An arginine on a strand of FlgD, the basal-body rod modification protein, meets the starting binder in two ways: it lies against a phenylalanine ring and forms a salt bridge with a glutamate. Around it, the binder's two helices cross the target's strands, loops and helices.

Target sequence: MITPTQQTTQTNTPTASAAQSKTSGLASDFETFLLMLTAQARNQDPLEPLDSSEYASQLAQFSMVEQQVQTNDLLSDLALSLGSVNLEELASWVGMDVRAAAAFQFDGAPETLFAQAEPAATSAVMVIRDSDGTVIDRITAPTNETEFVWAGTASDGSPLPDGTYAATLESYDGDELLSEQLAATYHQVVEAQVGEDAVLLTLDSGQIVPAGTVTAVRTGT

Starting binder: SSEEERRRDLAELMRLLIKIMSVHNMVVFLFEGMMNLLAKIEEAAEEGDSEAFEEYLERFLEVFEERQRYRDEFEELYDEIQEVIERLKRQ

Predicted structure:
Amino acid sequence: MITPTQQTTQTNTPTASAAQSKTSGLASDFETFLLMLTAQARNQDPLEPLDSSEYASQLAQFSMVEQQVQTNDLLSDLALSLGSVNLEELASWVGMDVRAAAAFQFDGAPETLFAQAEPAATSAVMVIRDSDGTVIDRITAPTNETEFVWAGTASDGSPLPDGTYAATLESYDGDELLSEQLAATYHQVVEAQVGEDAVLLTLDSGQIVPAGTVTAVRTGT
Amino acid sequence: SSEEERRRDLAELMRLLIKIMSVHNMVVFLFEGMMNLLAKIEEAAEEGDSEAFEEYLERFLEVFEERQRYRDEFEELYDEIQEVIERLKRQ
């Protein structure tokens, strides 16, 4: 019996809960599928056409829904601590450049990366990943600096392709990894919107960050 | 004092928010990388290029393991943030 509209609302929340449950199970199914595929490749079995490639892509997309739901729940919980939003503030963000820890668009020009090594670190490495998520460069970084320029060149000096990249600063004490920090870069804000209880900024890379996590602002070019 | 404790908890919460959002951004980035690699795996299979297929599959598994590491870190930070929020609710 769904007596109150709120009982139906509990059932309506199951869309998000059910999607989250399904996404968790689908991520495990995805890993199992990949293990089987690896075993087939190692045994040199002929591979059938991957008519399940769209299925695998949808399984992965559902696992991403889980990530989005948890992040939204977190931002909703933070509303008690971060205060309110007004519409005039939203308009002022669009077109500005913000410094935020996110993946960035590389267009052939050197990128300035901002990150800080752990205070206890004896060494640090800037790790660059391309749009496949593959590590393509590891650059020794001074532990006493917070601004690094990435030229965007391959080992032979040729320019890397335009596209989305991410840079993480790994801090080490000897051989011990202390932390990994996604480096911040400047991004142009292309959209600002009211989320549950936070202003959300859509960056020109497509990534979305809460305005409260921006560390610097400048006028856009 | 109670006000000083609240201030410290709010500062801690802000620090954790910046960290968890950067971790979230890595999870998203690596997910998109996995999708790009799946497309390359499919292409290699259709062309019968078993060497490329094995290479892209190996890369995919590496990126997936990295994504799971960041997911684990996200979950740890999530729990830590919830604890701070609970303290703030009691102040």
């Amino acid at each position: 019996m769904i007596t109150p509209t709120q009982q139906t609302t509990q059932t309506n929340t199951p869309t998000a809960s059910a999607a989250q449950s399904k996404t968790s199970g689908l991520a495990s199914d995805f890993e199992t599928f990949l293990l089987m595929l690896t075993a087939q490749a190692r045994n040199q079995d002929p591979l059938e056409p991957l008519d399940s490639s769209e299925y695998a892509s949808q399984l992965a997309q559902f696992s991403m829904v889980e990530q989005q739901v948890q992040t939204n729940d977190l931002l909703s919980d933070l509303a008690l601590s971060l205060g309110s939003v007004n519409l005039e503030e939203l308009a002022s963000w669009v077109g500005m450049d913000v410094r935020a820890a996110a993946a960035f668009q590389f267009d052939g020009a050197p990128e300035t990366l901002f990150a800080q090594a752990e205070p206890a670190a004896t060494s640090a490495v800037m790790v660059i990943r391309d749009s496949d998520g593959t590590v393509i460069d590891r650059i020794t970084a001074p532990t006493n600096e917070t601004e690094f320029v990435w030229a965007g060149t391959a080992s032979d000096g040729s320019p890397l392709p335009d596209g989305t990249y991410a840079a993480t600063l790994e801090s080490y004490d000897g051989d011990e990894l202390l932390s990994e920090q996604l480096a911040a870069t400047y991004h142009q804000v292309v959209e600002a919107q009211v989320g549950e209880d936070a202003v959300l900024l859509t960056l020109d890379s497509g990534q979305i960050v809460p305005a409260g996590t921006v560390t610097a602002v400048r006028t856009g070019t | 004092s109670s006000e000083e404790e609240r201030r410290r908890d709010l500062a801690e919460l802000m620090r954790l928010l910046i960290k968890i959002m950067s971790v979230h951004n890595m999870v998203v980035f690596l997910f998109e990388g996995m999708m790009n690699l799946l497309a390359k795996i499919e292409e290699a299979a259709e062309e019968g290029d078993s060497e490329a297929f094995e290479e892209y599959l190996e890369r995919f598994l590496e990126v997936f393991e990295e994504r799971q590491r960041y997911r684990d870190e996200f979950e740890e930070l999530y729990d830590e943030i919830q604890e701070v929020i609970e303290r703030l609710k009691r102040q």

All structures and outcomes here come from prediction, not from measurement. Each variant is compared with the parent, the best design so far, and substitutions are always in the binder.

Is the variant with arginine in place of Gly33 and histidine in place of Glu75 a stronger binder? Gly33, in helix 1, grazes the target's Ser131–Gly133 loop; Glu75, in helix 2, hydrogen-bonds to target Gln70 near the like-charged target Glu66.

No, it is predicted to be weaker. The binder shifts, Arg33 finds no stable partner, and His75 only brushes target Leu74. Arginine may crowd the loop, though either substitution could be responsible.

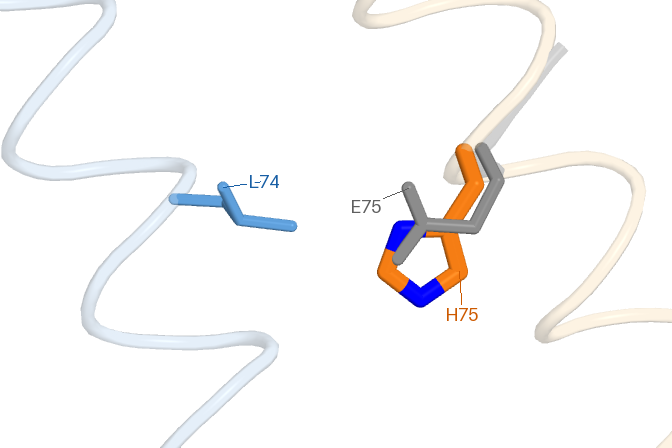
Histidine (orange) in place of Glu75 (gray) near target Leu74 (blue), with the old binder overlaid on the new pose. Throughout, dashed lines are the polar contacts of just the one model drawn; only those that persist from model to model count as bonds in the text.

Do arginine in place of Met14 and tyrosine in place of Phe31 improve, impair or maintain binding? Both sit in helix 1, Met14 against target Gly212 and Phe31 against target Ala60, Gln61 and Met64.

They improve predicted binding, and this variant becomes the parent. Arg14 skims target Gly212 and Val214, while Tyr31 rests on target Ser63 and Met64. New salt bridges from binder Glu54 and Glu58 to target Arg42 may help, but neither substitution can be credited alone.

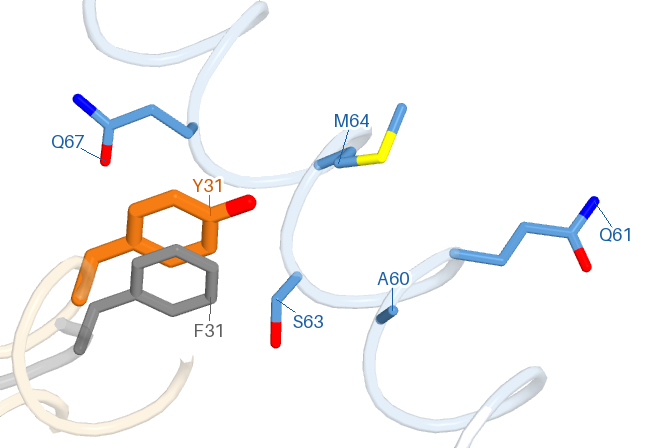
Tyrosine in place of Phe31, near target Ala60, Gln61, Ser63 and Met64.

What would you expect from glutamate in place of Ser22, which lightly touches target Ala101 and Leu182 from helix 1?

Expect much weaker binding. Glu22 presses against both residues, while binder Ile18 loses target Thr213. Holding a charge against these nonpolar side chains is probably costly.

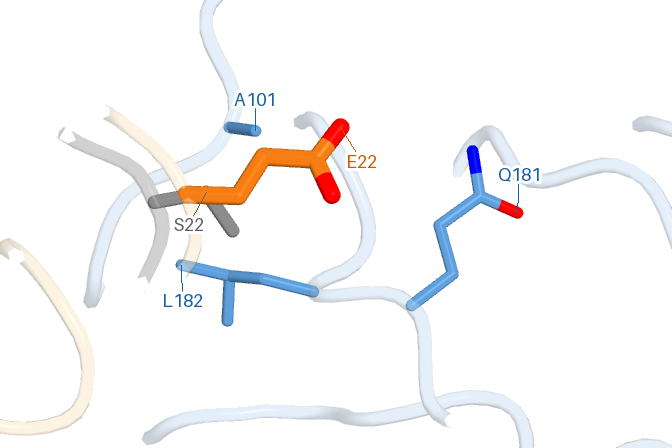
Glutamate in place of Ser22, beside target Ala101, Gln181 and Leu182.

Does serine in place of Leu17, a helix 1 residue resting on target Leu78, make a stronger binder?

No, it is predicted to bind about as well. Ser17 still touches that leucine, suggesting that a large hydrophobic side chain is dispensable here.

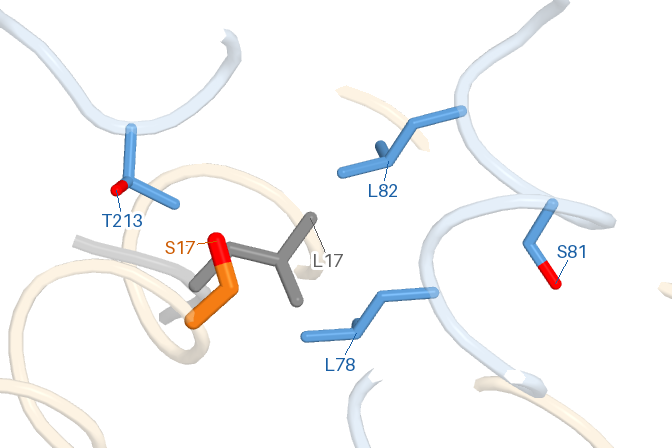
Serine in place of Leu17, near target Leu78, Ser81 and Leu82.

How would you estimate the effect of glutamine in place of Asn25 and asparagine in place of Phe29? In helix 1, Asn25 hydrogen-bonds to the target's Ala101 backbone and Gln207, while Phe29 nestles among target Ala103, Arg129–Ser131 and Thr164–Ala166.

The pair is predicted to impair binding severely. The binder cannot be placed reliably, so its new contacts are unknown. Losing the ring could empty a pocket, and the longer amide could misalign a hydrogen bond; this variant cannot separate the two.

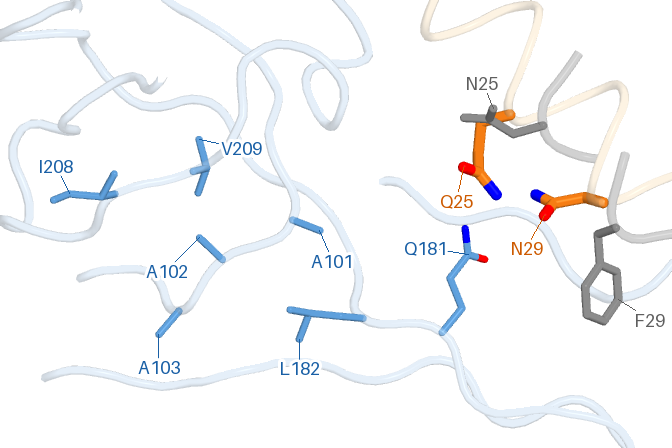
Glutamine in place of Asn25 and asparagine in place of Phe29, with target Ala101–Ala103 and Leu182.

What should happen with arginine in place of binder Leu37, which leans from helix 1 onto target Asp132?

Expect far weaker binding. Arg37 hydrogen-bonds to the target's Asp132 backbone and Thr134, while binder Gln82 loses its bond to target Asp77. These contacts do not explain so large a drop.

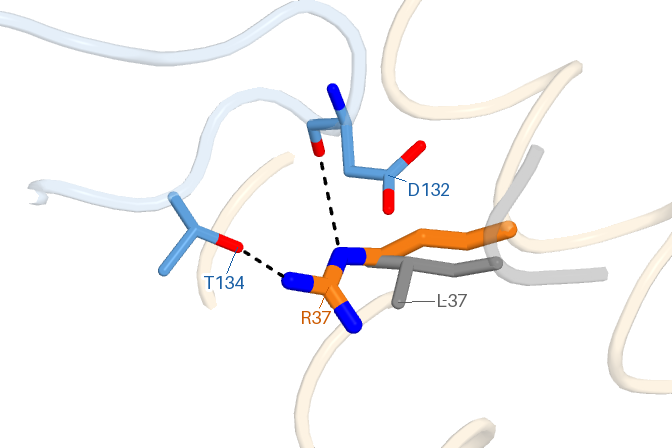
Arginine in place of binder Leu37, beside target Asp132 and Thr134.

Is binding stronger when arginine in place of Leu37 comes with asparagine in place of Arg71? The leucine touches target Asp132, and Arg71, in helix 2, forms a salt bridge with target Glu66.

No, modelled binding is weaker. Arg37 only grazes the target loop, and Asn71 has no lasting contact. The drop is smaller than with Arg37 alone, so the lost salt bridge cannot simply be blamed.

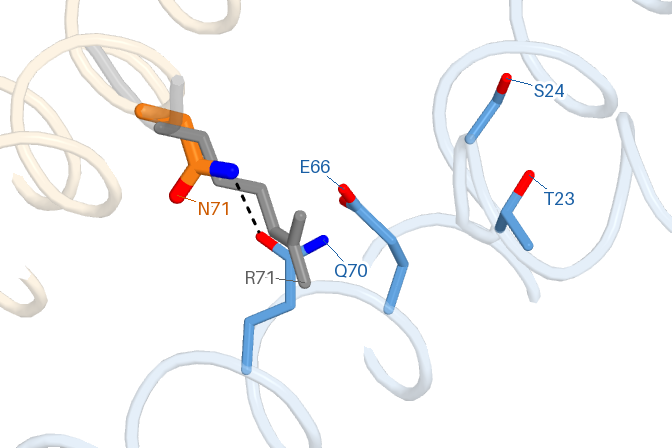
Asparagine in place of Arg71, with target Glu66 and Gln70.

Does proline in place of Ser22, the light contact with target Ala101 and Leu182, improve, impair or maintain binding?

It is predicted to improve binding and is carried forward. Pro22 settles against both residues. Glutamate reached them too, so the benefit plausibly comes from a compact, nonpolar ring, despite proline's tendency to strain helices.

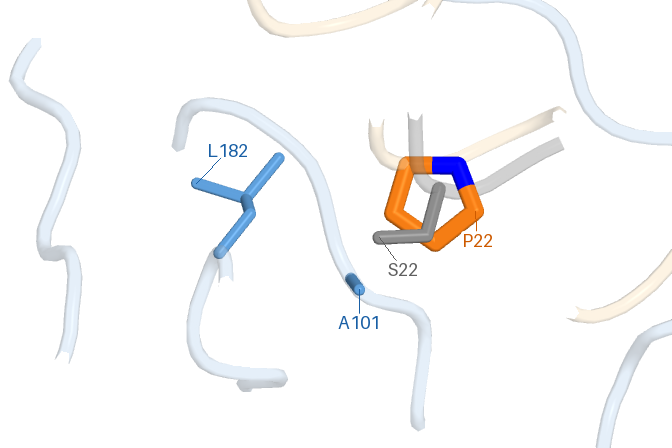
Proline in place of Ser22, beside target Ala101 and Leu182.

What would you expect from arginine in place of Glu75, whose negative charge lies near target Glu66?

Expect roughly unchanged binding. Arg75 holds no steady contact, and the repulsion it removes seems to matter little.

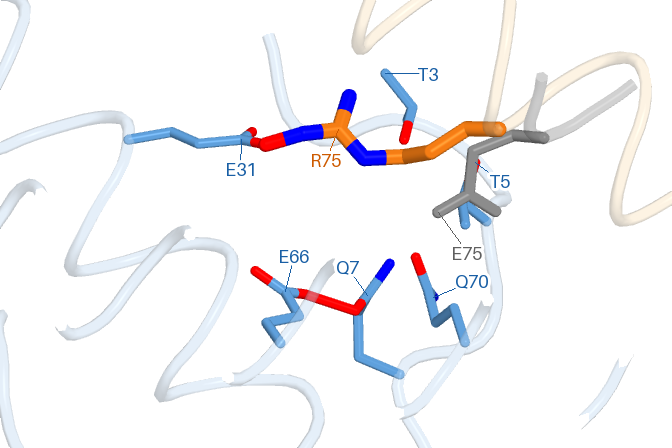
Arginine in place of Glu75, with target Glu31, Glu66 and Gln70.

Is the variant with glutamine in place of His24 and valine in place of Glu46 stronger? In helix 1, His24 hydrogen-bonds to target Gln67 and Thr71, and Glu46 brushes target Leu50.

No, its computed binding is about the same. Gln24 keeps those hydrogen bonds, suggesting that an amide can stand in for the imidazole. Val46 sits closer against target Leu50 without evident benefit.

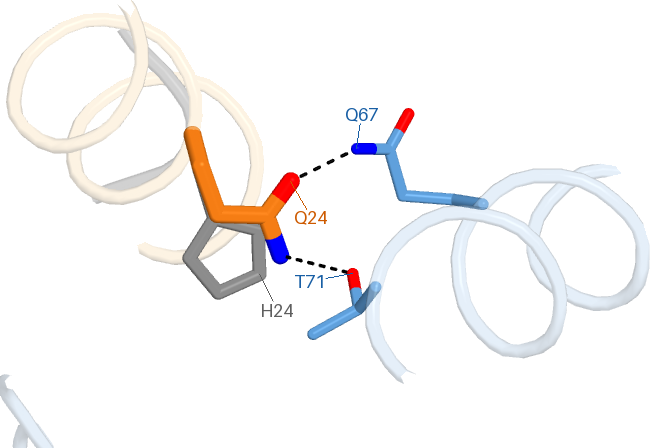
Glutamine in place of His24, beside target Gln67 and Thr71.

Would phenylalanine in place of Glu42, which meets target Ser53 from helix 1, help, hurt or maintain binding?

It likely maintains binding, by prediction. Phe42 reaches target Leu37 and Ala56, but binder Leu57 and Leu61 lose target Leu37 and Leu34, respectively. The gains and losses may cancel.

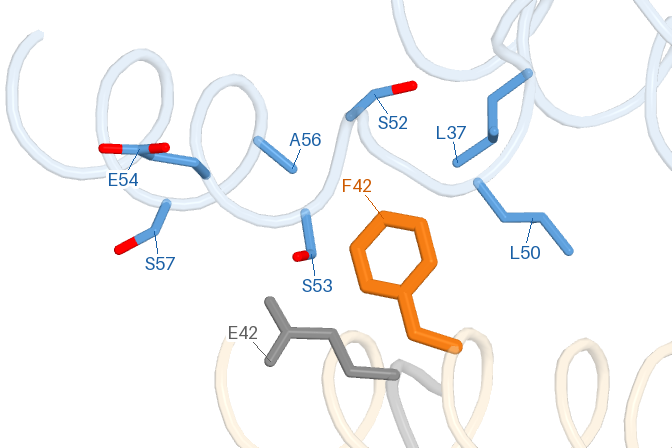
Phenylalanine in place of Glu42, near target Leu37, Ser53 and Ala56.

What would you expect from methionine in place of Ile18 and arginine in place of Glu73? Ile18, in helix 1, lies on target Thr213; Glu73, in helix 2, has no regular target partner.

Expect stronger binding, probably; both substitutions join the parent. Met18 touches the same threonine, and Arg73 remains unengaged. A more flexible fit or altered overall charge might help, but the contacts identify no cause.

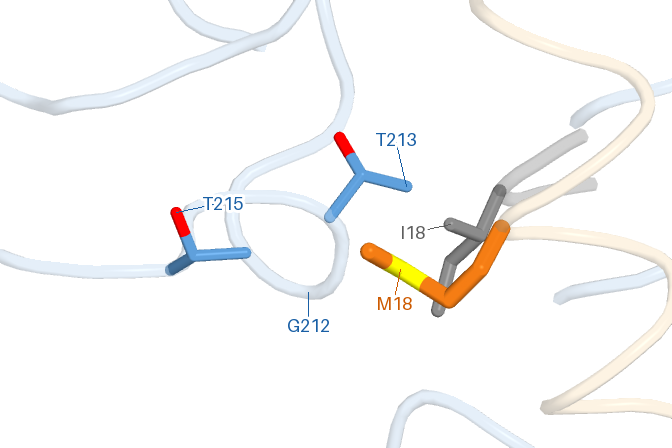
Methionine in place of Ile18, near target Gly212, Thr213 and Thr215.

Does tyrosine in place of Leu17, still against target Leu78, give a stronger binder?

No, predicted binding stays level. Tyr17 adds target Leu75 and Thr213, while binder Leu10 and Leu13 lose target Leu80 and Ser81, perhaps offsetting the gain.

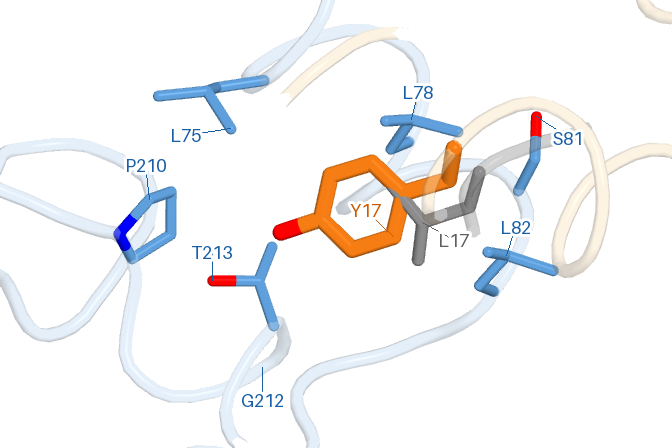
Tyrosine in place of Leu17, near target Leu75, Leu78 and Thr213.

Does threonine in place of Val27, a helix 1 residue now without steady target contact, improve, impair or maintain binding?

It is expected to maintain binding. Thr27 just reaches target Met64 and Gln67, and a similarly sized side chain at this margin probably disturbs little.

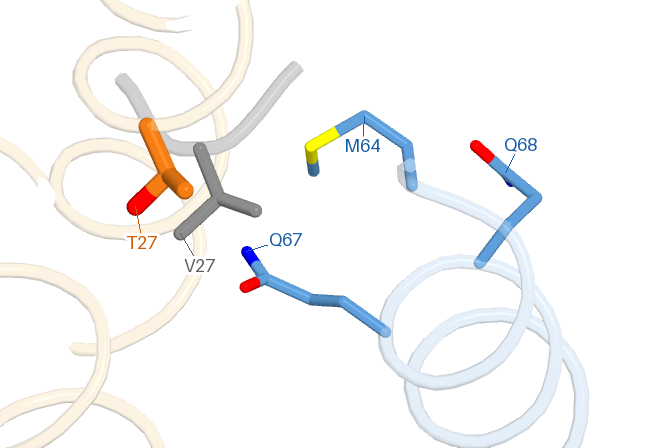
Threonine in place of Val27, near target Met64, Gln67 and Gln68.

What should follow from tyrosine in place of Leu17 with phenylalanine in place of Tyr31? Leu17 touches target Leu78, while Tyr31 has no stable contact in this parent.

Expect little change in binding. Tyr17 keeps target Leu78, and Phe31 meets target Met64. Since Tyr17 alone is neutral, the hydroxyl of Tyr31 appears unimportant here.

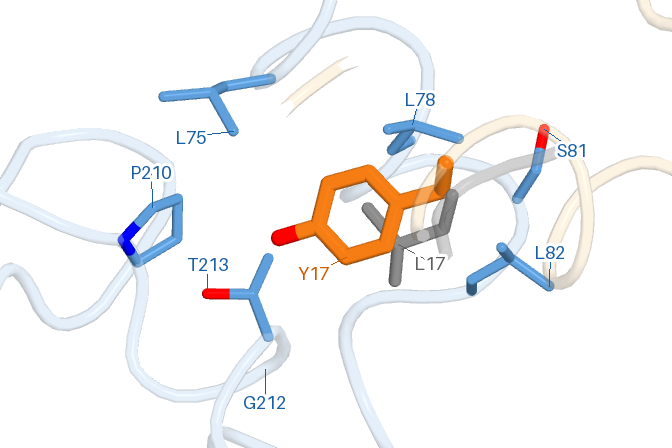
Tyrosine in place of Leu17, with target Leu78, Ser81 and Leu82.

Is the variant with threonine in place of Arg14 and tyrosine in place of Glu75 stronger? Arg14 now grazes target Ser81, and Glu75 has no consistent partner.

No, it is predicted to be far weaker. Thr14 loses steady contact, while Tyr75 meets target Gln20 and Leu74 and hydrogen-bonds to target Thr23. Binder Leu10, Ile20 and Phe53 lose hydrophobic contacts, which may outweigh the additions. Either substitution could be at fault.

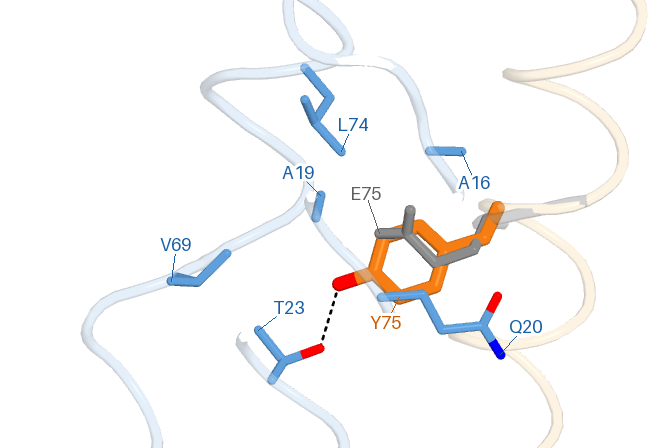
Tyrosine in place of Glu75, near target Gln20, Thr23 and Leu74.

Would phenylalanine in place of Gly33, which skims the target's Ser131–Gly133 loop, improve, impair or maintain binding?

It greatly impairs predicted binding, leaving no trustworthy model of the complex. Together with the earlier Arg33 variant, this suggests that the loop leaves little room for a side chain.

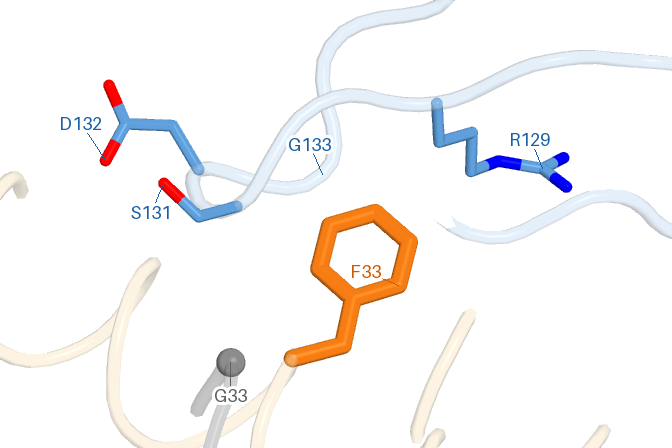
Phenylalanine in place of Gly33, with target Arg129 and Ser131–Gly133.

The best design overall carries Arg14, Met18, Pro22, Tyr31 and Arg73. It is predicted to bind far better than the starting binder, with a confidently modelled interface.

Final binder: SSEEERRRDLAELRRLLMKIMPVHNMVVFLYEGMMNLLAKIEEAAEEGDSEAFEEYLERFLEVFEERQRYRDRFEELYDEIQEVIERLKRQ

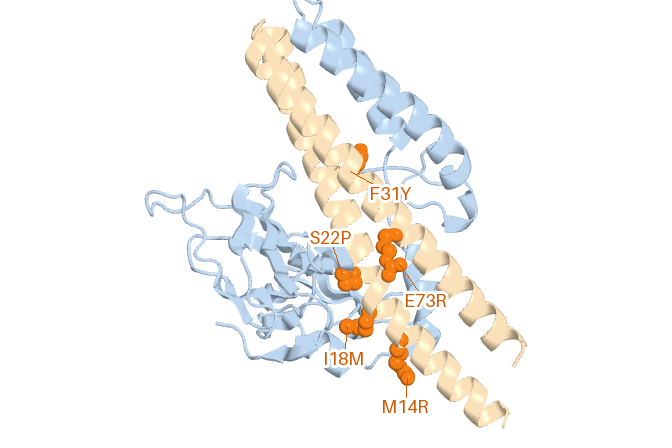
The final complex, with the target pale blue, the binder pale orange and the changed side chains as orange spheres.

Against FlgD, the predictions favor a compact, nonpolar residue at binder position 22, facing target Ala101 and Leu182, and glycine at position 33 beside the loop. They favor keeping binder Leu37 against target Asp132, along with the Asn25 amide and Phe29 ring, which are tested only together. Arg14 with Tyr31, and Met18 with Arg73, likewise help as pairs. In the final model, helix 2 lays aromatic rings on target Phe30, Leu34 and Leu74 and forms salt bridges with target Arg42, Arg129 and Glu180, though no substitution tests those binder residues.

Binder positions 17, 24, 27, 42 and 46 tolerate the changes tried without predicted gain. The predictions disfavor negative charge at position 22, bulk at 33, arginine at 37, and Thr14 combined with Tyr75, even where such changes add contacts.